# Antibody Fv variants against the Death-on-curing protein

The starting design was an antibody Fv modeled against the Death-on-curing protein from Pseudomonadota.

Target sequence: MGEVTEPVWIEAELALAIHDRQLAEHGGPIGVRDAAALESALGRPRNQWAYGESDLCALAAAYAYGVARNHPFTDGNKRTAWVLARLFLALNNVQVGFAPEDAIQMVLALASGSLGEGEVARWFKARLS

Starting design: VH: EVQLVESGGGLVQPGGSLRLSCAASEFTFSSYAMSWVRQAPGKGLEWVSVINNRGNTYYADSVKGRFTISRDNSKNTLYLQMNSLRAEDTGVYYCARVEKRNFAYWGQGTLVTVSS VL: DIQMTQSPSSLSASVGDRVTITCQASQDIISDLNWYQQKPGKAPKLLIFDARKLQTGVPSRFSASGSGTDFTFTISSLQPEDIATYYCHQYGTIPRTFGQGTRLEIK

Backbone model:
Amino acid sequence: MGEVTEPVWIEAELALAIHDRQLAEHGGPIGVRDAAALESALGRPRNQWAYGESDLCALAAAYAYGVARNHPFTDGNKRTAWVLARLFLALNNVQVGFAPEDAIQMVLALASGSLGEGEVARWFKARLS
Amino acid sequence: EVQLVESGGGLVQPGGSLRLSCAASEFTFSSYAMSWVRQAPGKGLEWVSVINNRGNTYYADSVKGRFTISRDNSKNTLYLQMNSLRAEDTGVYYCARVEKRNFAYWGQGTLVTVSS
Amino acid sequence: DIQMTQSPSSLSASVGDRVTITCQASQDIISDLNWYQQKPGKAPKLLIFDARKLQTGVPSRFSASGSGTDFTFTISSLQPEDIATYYCHQYGTIPRTFGQGTRLEIK
Repeated sequence: MGEVTEPVWIEAELALAIHDRQLAEHGGPIGVRDAAALESALGRPRNQWAYGESDLCALAAAYAYGVARNHPFTDGNKRTAWVLARLFLALNNVQVGFAPEDAIQMVLALASGSLGEGEVARWFKARLS
Repeated sequence: EVQLVESGGGLVQPGGSLRLSCAASEFTFSSYAMSWVRQAPGKGLEWVSVINNRGNTYYADSVKGRFTISRDNSKNTLYLQMNSLRAEDTGVYYCARVEKRNFAYWGQGTLVTVSS
Repeated sequence: DIQMTQSPSSLSASVGDRVTITCQASQDIISDLNWYQQKPGKAPKLLIFDARKLQTGVPSRFSASGSGTDFTFTISSLQPEDIATYYCHQYGTIPRTFGQGTRLEIK
């Protein structure tokens, strides 16, 4: 009876809208570089949940990791990865607190490959409000 | 050590039904997703179905509508109800514990033969 | 579904030979790939996970590499006990899918 409710997922059109906003605010070439890579990135947390992952921070990390590492967009992948992860947590009633400098460092480490998906999940988990 | 023991395989005619069981021990069964993977004679591995630790179920297209995966956490047992069986369902059916990134623990399998 | 294509489908090699098997994913799966060994009449056994990490107890003659869509599995010096079928397996999307297998025989 006390089961975990299925999370609210981010759909492709919302991910595209967020990416468009990131480019409008920060510049960079528009467009989707690889539609299959975007589909894979957005499906990653759904797959993890389907196979038993219930930790919302782990699922948010899957969004960030998928976009930051699959590079589905021509530009703005790391900013979009960050915003999608935060949006997923917000849509699922999870509040996180962070200093902007800490967030920038985490996102850069993720994009460079020096920070793994599990480490991103722990980063969010350490900052739960 | 984790143990998974399948049973319930046998010979059945096309259109028939069969129920497979997988008895699990030496781990907290209710905490893990569980999967069925099958292998036709002389062929490769084919994922069939998964039931997660929350009870949500997912199926390969080839078995949707005909097979039902279920679990009884009080009995540490995974089930596969197979209806409307076809010749192409013939094979060894493995029970596997789902790890975050792989299938590390498998049973030894139970043979299902669908033949006239 | 992600299709996993292995090459070759079968091969024969002599004890001591270096054996290489490849696996190609139909879309980018980063490093979400495992390699399994299945000996005749037995359940599959995990050898390598996360594209290149060796499972505990697996001999060091087994190794693997790759990322994205192209992955390689290598046995550096084939032993008689390595007669098996080898499968790649992706876990990046649902359903988790297997390659068609590579049957390895000793000459």

Numbering is sequential along each chain, and binder residues are labeled heavy or light. All structures and binding effects here are computed estimates that have not been tested experimentally.

The Fv sat over a helix end and the adjoining loop. Heavy Val50, heavy Val98, light Ile94 and light Arg96 surrounded the target's Tyr51, while CDR-H2 lay along its Trp49 and Ala50. The CDR-L3 backbone hydrogen-bonded to target Asn47, and light Ile30 rested on target Tyr65 and Asn70. Salt bridges joined light Asp32 to target Arg44 and heavy Lys100 to target Glu53.

## Variant 1

With heavy N56S and light I30G/Y91R/T93S introduced, predicted affinity fell sharply from that of the starting design. No reliable binding geometry emerged. Glycine removed the side chain that had covered the target's Tyr65 and Asn70, a plausible cost, although any of the four mutations could have contributed.

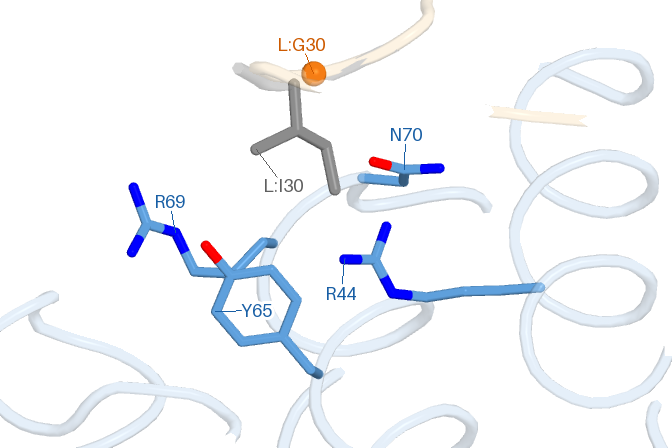
Light I30G overlaid on the earlier pose near target Tyr65 and Asn70, with the old side chain gray, the new one orange and target residues blue. Dashes in these pictures mark polar contacts in a single prediction; the discussion ignores those that don't recur across predictions.

## Variant 2

Heavy A33Y and light Q27P/G92K/R96T on the target: probable severe impairment. The complex could not be modeled with confidence. Light Arg96 had packed against the target's Tyr51 and bonded to its backbone, a reach threonine lacks. A tyrosine at heavy 33 may also have crowded that ring.

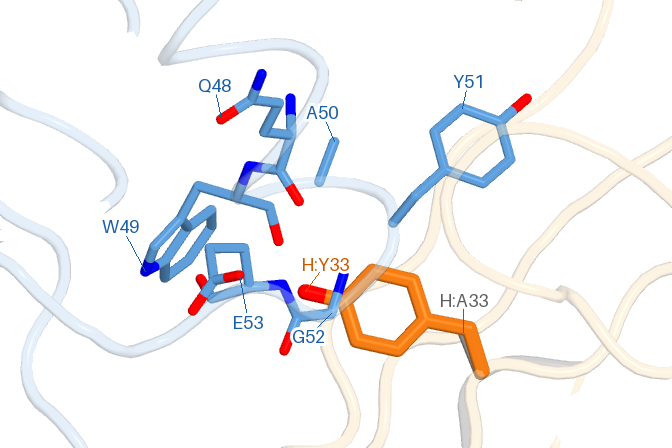
Heavy A33Y overlaid on the earlier pose near target Ala50, Tyr51 and Gly52.

## Variant 3

If heavy N52K and light D28M/I30Y/R96K were engineered in, the target was predicted to find a far looser partner. The binding mode became uncertain. Heavy Asn52 had hydrogen-bonded to the backbone of target Ala50, a short-range role that may suit lysine poorly, but three other contact residues changed with it.

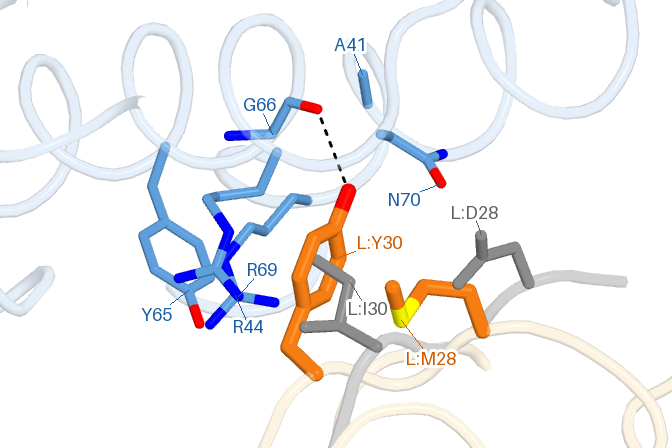
Light I30Y/D28M near target Arg44, Tyr65 and Asn70.

## Variant 4

Note on heavy N52K/N56F and light G92D/I94K: predicted binding went far down. No dependable pose was found. Light Ile94 had offered a nonpolar surface to the target's Asn47 and Tyr51, and lysine may have brought a charge into that packed site. Its share of the loss was not isolated.

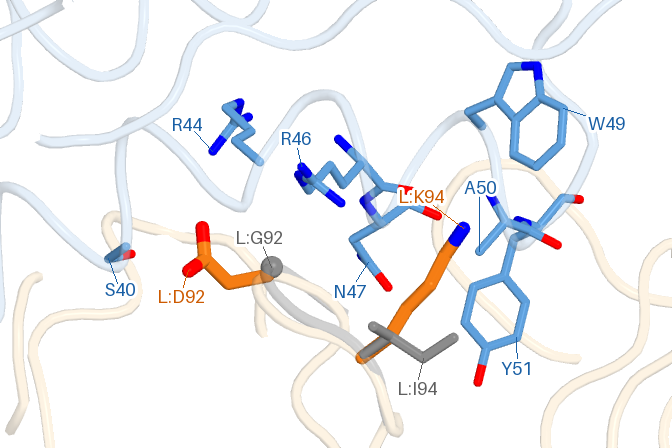
Light I94K/G92D overlaid on the earlier pose near target Asn47 and Tyr51.

## Variant 5

With heavy N56A/R101Y and light I30L/G92A introduced, predicted affinity rose greatly, and this variant became the current lead. Light Leu30 kept the packing on target Tyr65 and traded Asn70 for Arg69. Heavy Ala56 still lay against target Trp49, light Ala92 retained the backbone bond to target Asn47, and heavy Tyr101 grazed target Gln48 and Glu117.

Nearby, light Arg96 gained a bond to target Asn47, heavy Asn53 met target Gly52, and heavy Asn52 moved its bond to the backbone of target Trp49. Heavy Arg54 lost its own bond there. Modest nonpolar side chains may have let the loops seat better, but no single mutation could be credited.

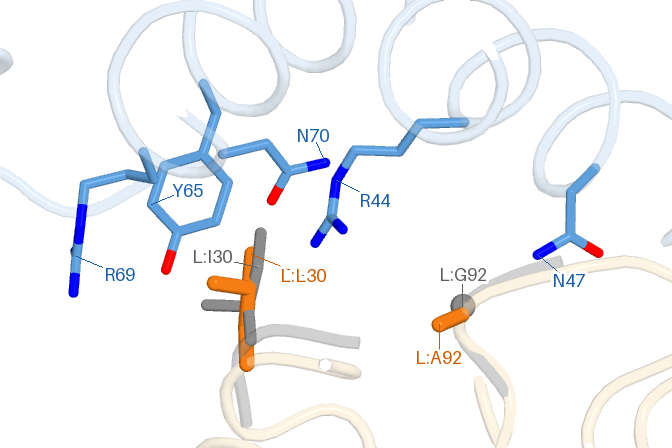
Light I30L/G92A near target Asn47, Tyr65 and Arg69.

## Variant 6

Heavy N53K/A104V and light K53S/Y91E on the target: probable large impairment relative to the current lead. The variant could not be placed reliably. Heavy Asn53 had touched target Gly52 and light Tyr91 had made a backbone bond to target Asn47, while the other two positions had no steady contact. These contacts did not reveal the cause.

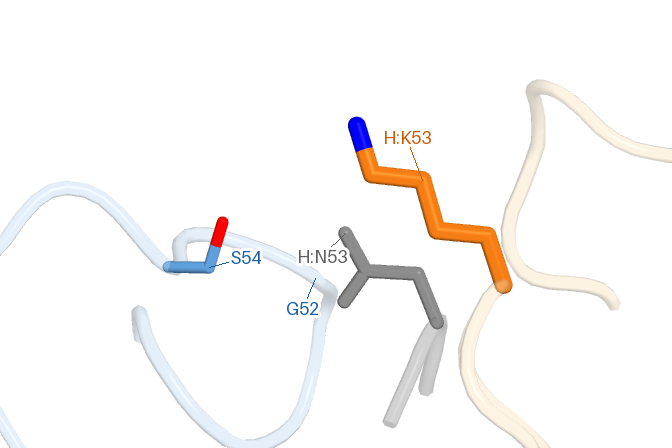
Heavy N53K near target Gly52 and Ser54.

## Variant 7

If heavy K100E and light I94N were added, the target was expected to find a looser partner. Heavy Lys100 had only brushed target Glu53 in the current lead, but glutamate put a like charge close to it. Light Asn94 replaced packing on target Tyr51 with a hydrogen bond. Repulsion, lost nonpolar contact or both could explain the decline.

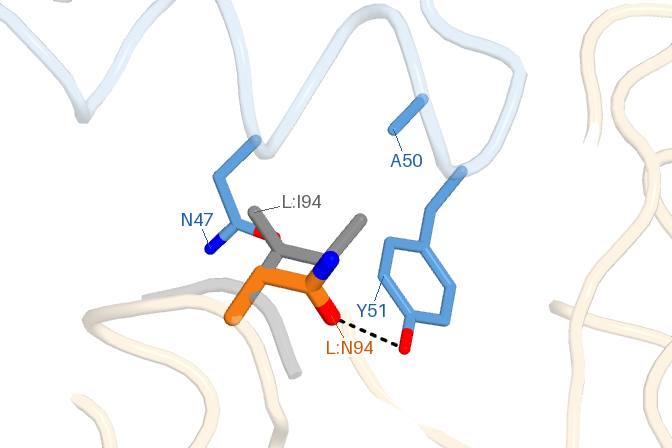
Light I94N near target Asn47, Ala50 and Tyr51.

## Variant 8

Note on heavy A33L/Y58I: modeled binding dropped steeply. No trustworthy complex was obtained. Heavy Ala33 had packed on the target's Tyr51, and heavy Tyr58 on its Ala50. Leucine may have been too large for the first site, or isoleucine a poor substitute for the flat ring at the second.

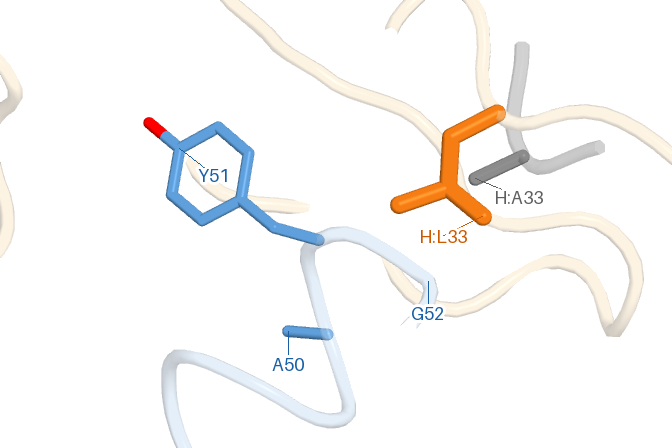
Heavy A33L near target Ala50, Tyr51 and Gly52.

## Variant 9

With heavy N52K/F103N and light T93D/I94V introduced, predicted affinity fell far below that of the current lead. The pose was unresolved. The mutations replaced heavy Asn52, which had bonded to the backbone of target Trp49, and shrank two nonpolar neighbors of target Tyr51, heavy Phe103 and light Ile94. Either disturbance could have mattered.

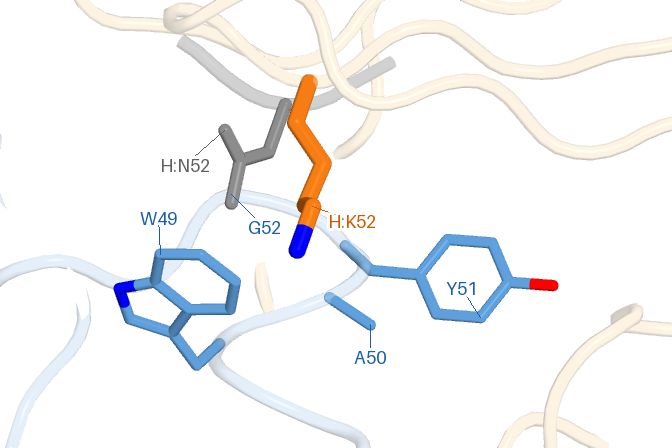
Heavy N52K near target Trp49, Ala50 and Tyr51.

## Variant 10

Heavy A33V/V50P/R54S/F103G on the target: probable major impairment. Modeling settled on no clear arrangement. Three of the original residues had bordered target Tyr51, and heavy Arg54 had lain on target Trp49. Besides reshaping those surfaces, proline and glycine may have destabilized the binder's own backbone.

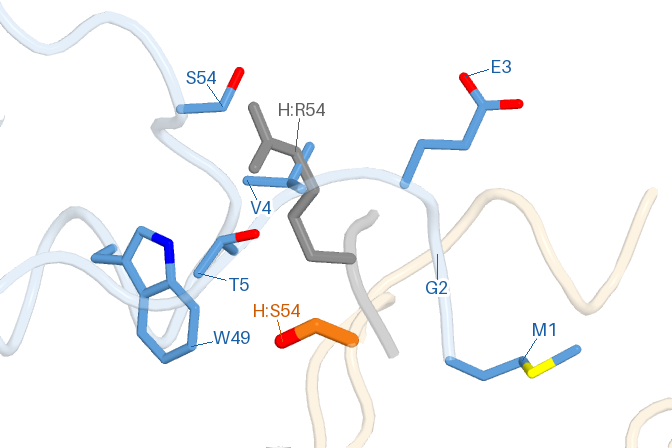
Heavy R54S near target Val4, Trp49 and Ser54.

## Variant 11

If heavy N52Y/R54H and light A92S/R96W were built in, the target was predicted to find a much looser partner. Its placement against the Fv was unclear. Rings replaced heavy Asn52 and light Arg96, which had hydrogen-bonded to the target's Trp49 backbone and Asn47, respectively. The rigid replacements may have been unable to reproduce those bonds.

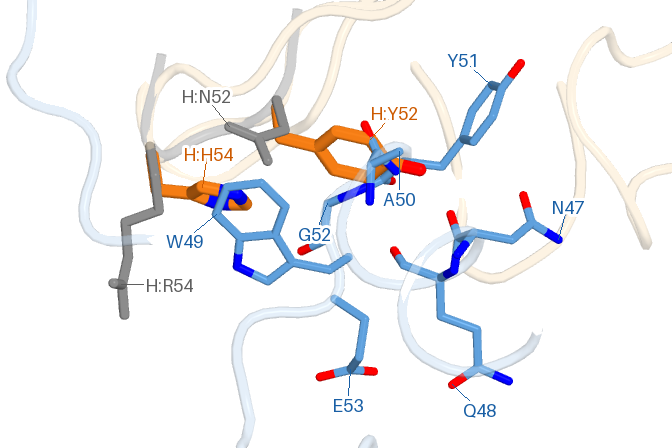
Heavy R54H/N52Y overlaid on the earlier pose near target Trp49, Ala50 and Glu53.

## Variant 12

Note on heavy N52Y/N53V/A56S and light I94L: computed binding went down markedly. There was no credible pose to inspect. The heavy mutations altered the CDR-H2 face against target Trp49 and Gly52, and light Leu94 changed the branching beside target Tyr51. Crowding at heavy 52 was one possible cause.

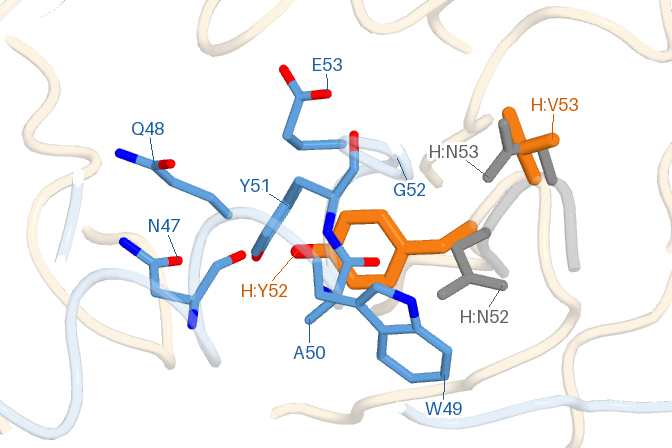
Heavy N52Y/N53V overlaid on the earlier pose near target Trp49 and Gly52.

## Variant 13

With light Y91K introduced, predicted affinity held about steady, and the mutation was not kept. Light Lys91 made the same backbone bond to target Asn47 as tyrosine had, suggesting that this bond did not need the ring. Heavy Tyr101 gained packing and a hydrogen bond with target Glu53, while light Arg96 lost its bond to target Asn47.

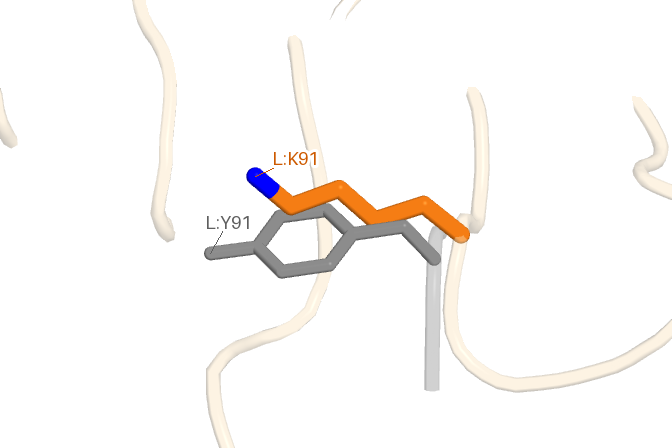
Light Y91K, with no target residue close enough to be drawn.

## Variant 14

Light L30G/D32N on the target: probable serious impairment. The docking was too uncertain to yield contacts. Glycine removed the leucine that had packed on the target's Tyr65 and Arg69, and asparagine removed the charge that had paired with its Arg44. Either loss may have loosened the hold of CDR-L1.

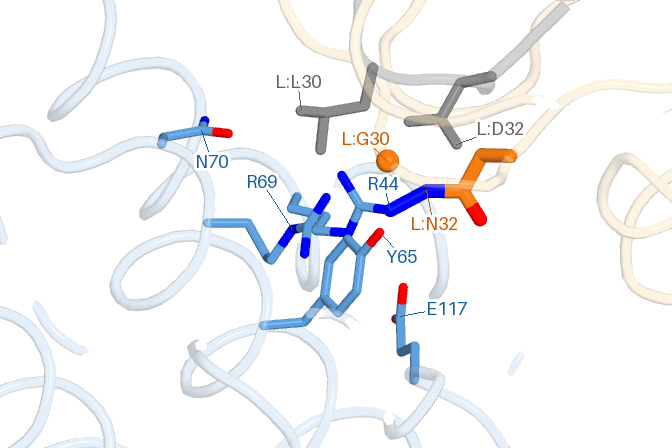
Light L30G/D32N near target Arg44, Tyr65 and Arg69.

## Variant 15

If heavy N53K and light P95A were engineered in, the target was predicted to find a far tighter partner, so this variant became the current lead. Heavy Lys53 kept the packing on target Gly52 and added a hydrogen bond to its backbone, a natural role for a long, flexible donor.

Light 95 had no steady contact before or after. However, light Ile94 gained packing on target Ala50 and a backbone bond to target Tyr51, and light Leu30 reached target Asn70. Removing proline may have let CDR-L3 adjust, although the two mutations were not separated. Heavy N53K had also been in variant 6, so that loss probably involved its companions.

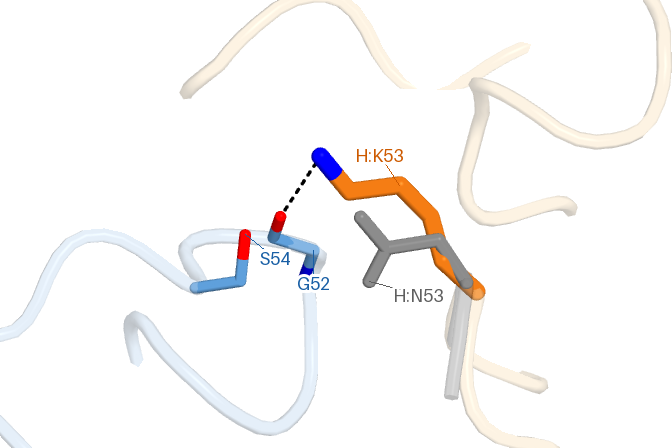
Heavy N53K near target Gly52 and Ser54.

## Variant 16

Note on heavy N52R and light L30M/I94L/R96N: predicted binding went far down from the new lead. Heavy Arg52 kept the bond to the target's Trp49 backbone and added bonds to its Glu53 backbone and Ser54. Light Met30 and heavy Tyr58 also found new partners.

However, heavy Ala33, heavy Trp47 and light 96 stopped packing on target Tyr51, with light Asn96 hydrogen-bonding to it instead. Light Leu94 lost isoleucine's packing, and heavy Lys53 lost its bond to target Gly52. The new contacts apparently could not offset a disturbed fit around the target's Tyr51, even though heavy Tyr101 now touched it.

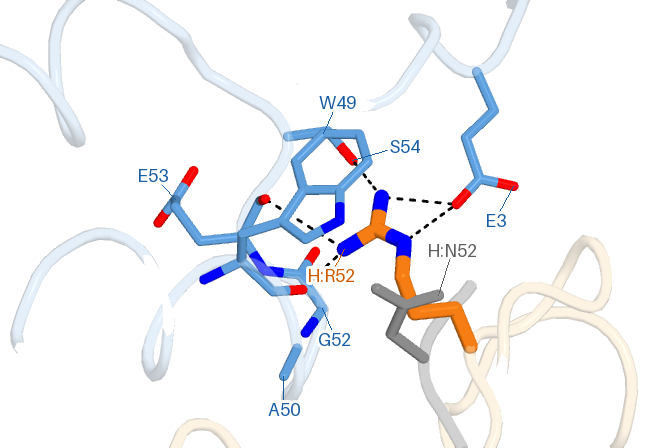
Heavy N52R near target Trp49, Gly52, Glu53 and Ser54.

## Variant 17

With heavy A104V introduced, predicted affinity rose, and the mutation was kept. Neither alanine nor valine made steady contact with the target. Heavy Tyr101 gained packing and a hydrogen bond with target Glu53, while heavy Trp47 lost packing on target Tyr51 and light Gln27 lost a bond to target Ser40. The same Tyr101 contacts had appeared in variant 13 without a net gain, so they did not fully explain the result. Valine may have supported CDR-H3 indirectly.

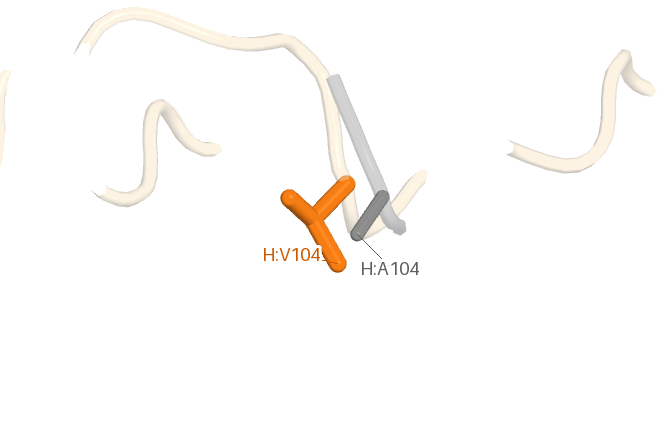
Heavy A104V, with no target residue close enough to be drawn.

## The final design

Variant 17 was the best overall, with a confidently modeled interface and far better predicted binding than the start. It carried heavy N53K/N56A/R101Y/A104V and light I30L/G92A/P95A.

Final sequence: VH: EVQLVESGGGLVQPGGSLRLSCAASEFTFSSYAMSWVRQAPGKGLEWVSVINKRGATYYADSVKGRFTISRDNSKNTLYLQMNSLRAEDTGVYYCARVEKYNFVYWGQGTLVTVSS VL: DIQMTQSPSSLSASVGDRVTITCQASQDILSDLNWYQQKPGKAPKLLIFDARKLQTGVPSRFSASGSGTDFTFTISSLQPEDIATYYCHQYATIARTFGQGTRLEIK

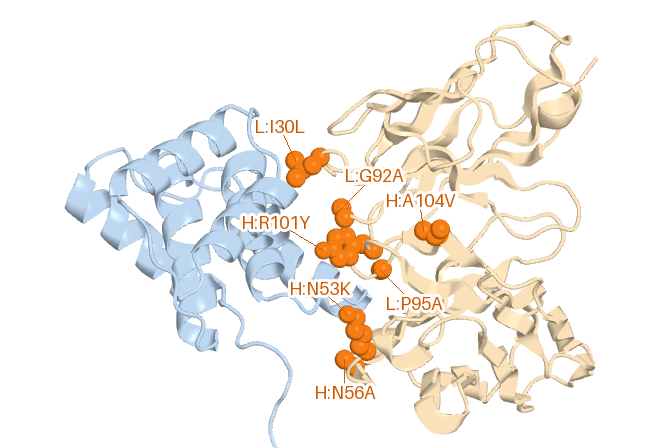
The final complex, with the target pale blue, the binder pale orange and side chains that differ from the start as orange spheres.

## What the target wants from a binder

The predictions favored a snug enclosure for the target's Tyr51: small heavy Ala33, nonpolar heavy Val50, Val98 and Phe103, branched light Ile94, and long light Arg96, with a hydrogen bond from heavy Trp47. Along the target's Trp49 to Ser54, they favored a compact hydrogen-bonding residue at heavy 52, a long donor at heavy 53, alanine at heavy 56, and tyrosines at heavy 58 and 101.

On the light side, the preferred design had an aliphatic residue at 30 against target Tyr65, an acid at 32 opposite target Arg44, and backbone bonds from 91 and 92 to target Asn47. Light Ala95 and heavy Val104 accompanied predicted gains without steady target contact.

The predictions argued against larger residues at heavy 33 or 52, glycine at light 30, replacing light Ile94 or Arg96, and placing an acid near target Glu53. Each of these was tried only alongside other mutations, so the individual penalties remained uncertain.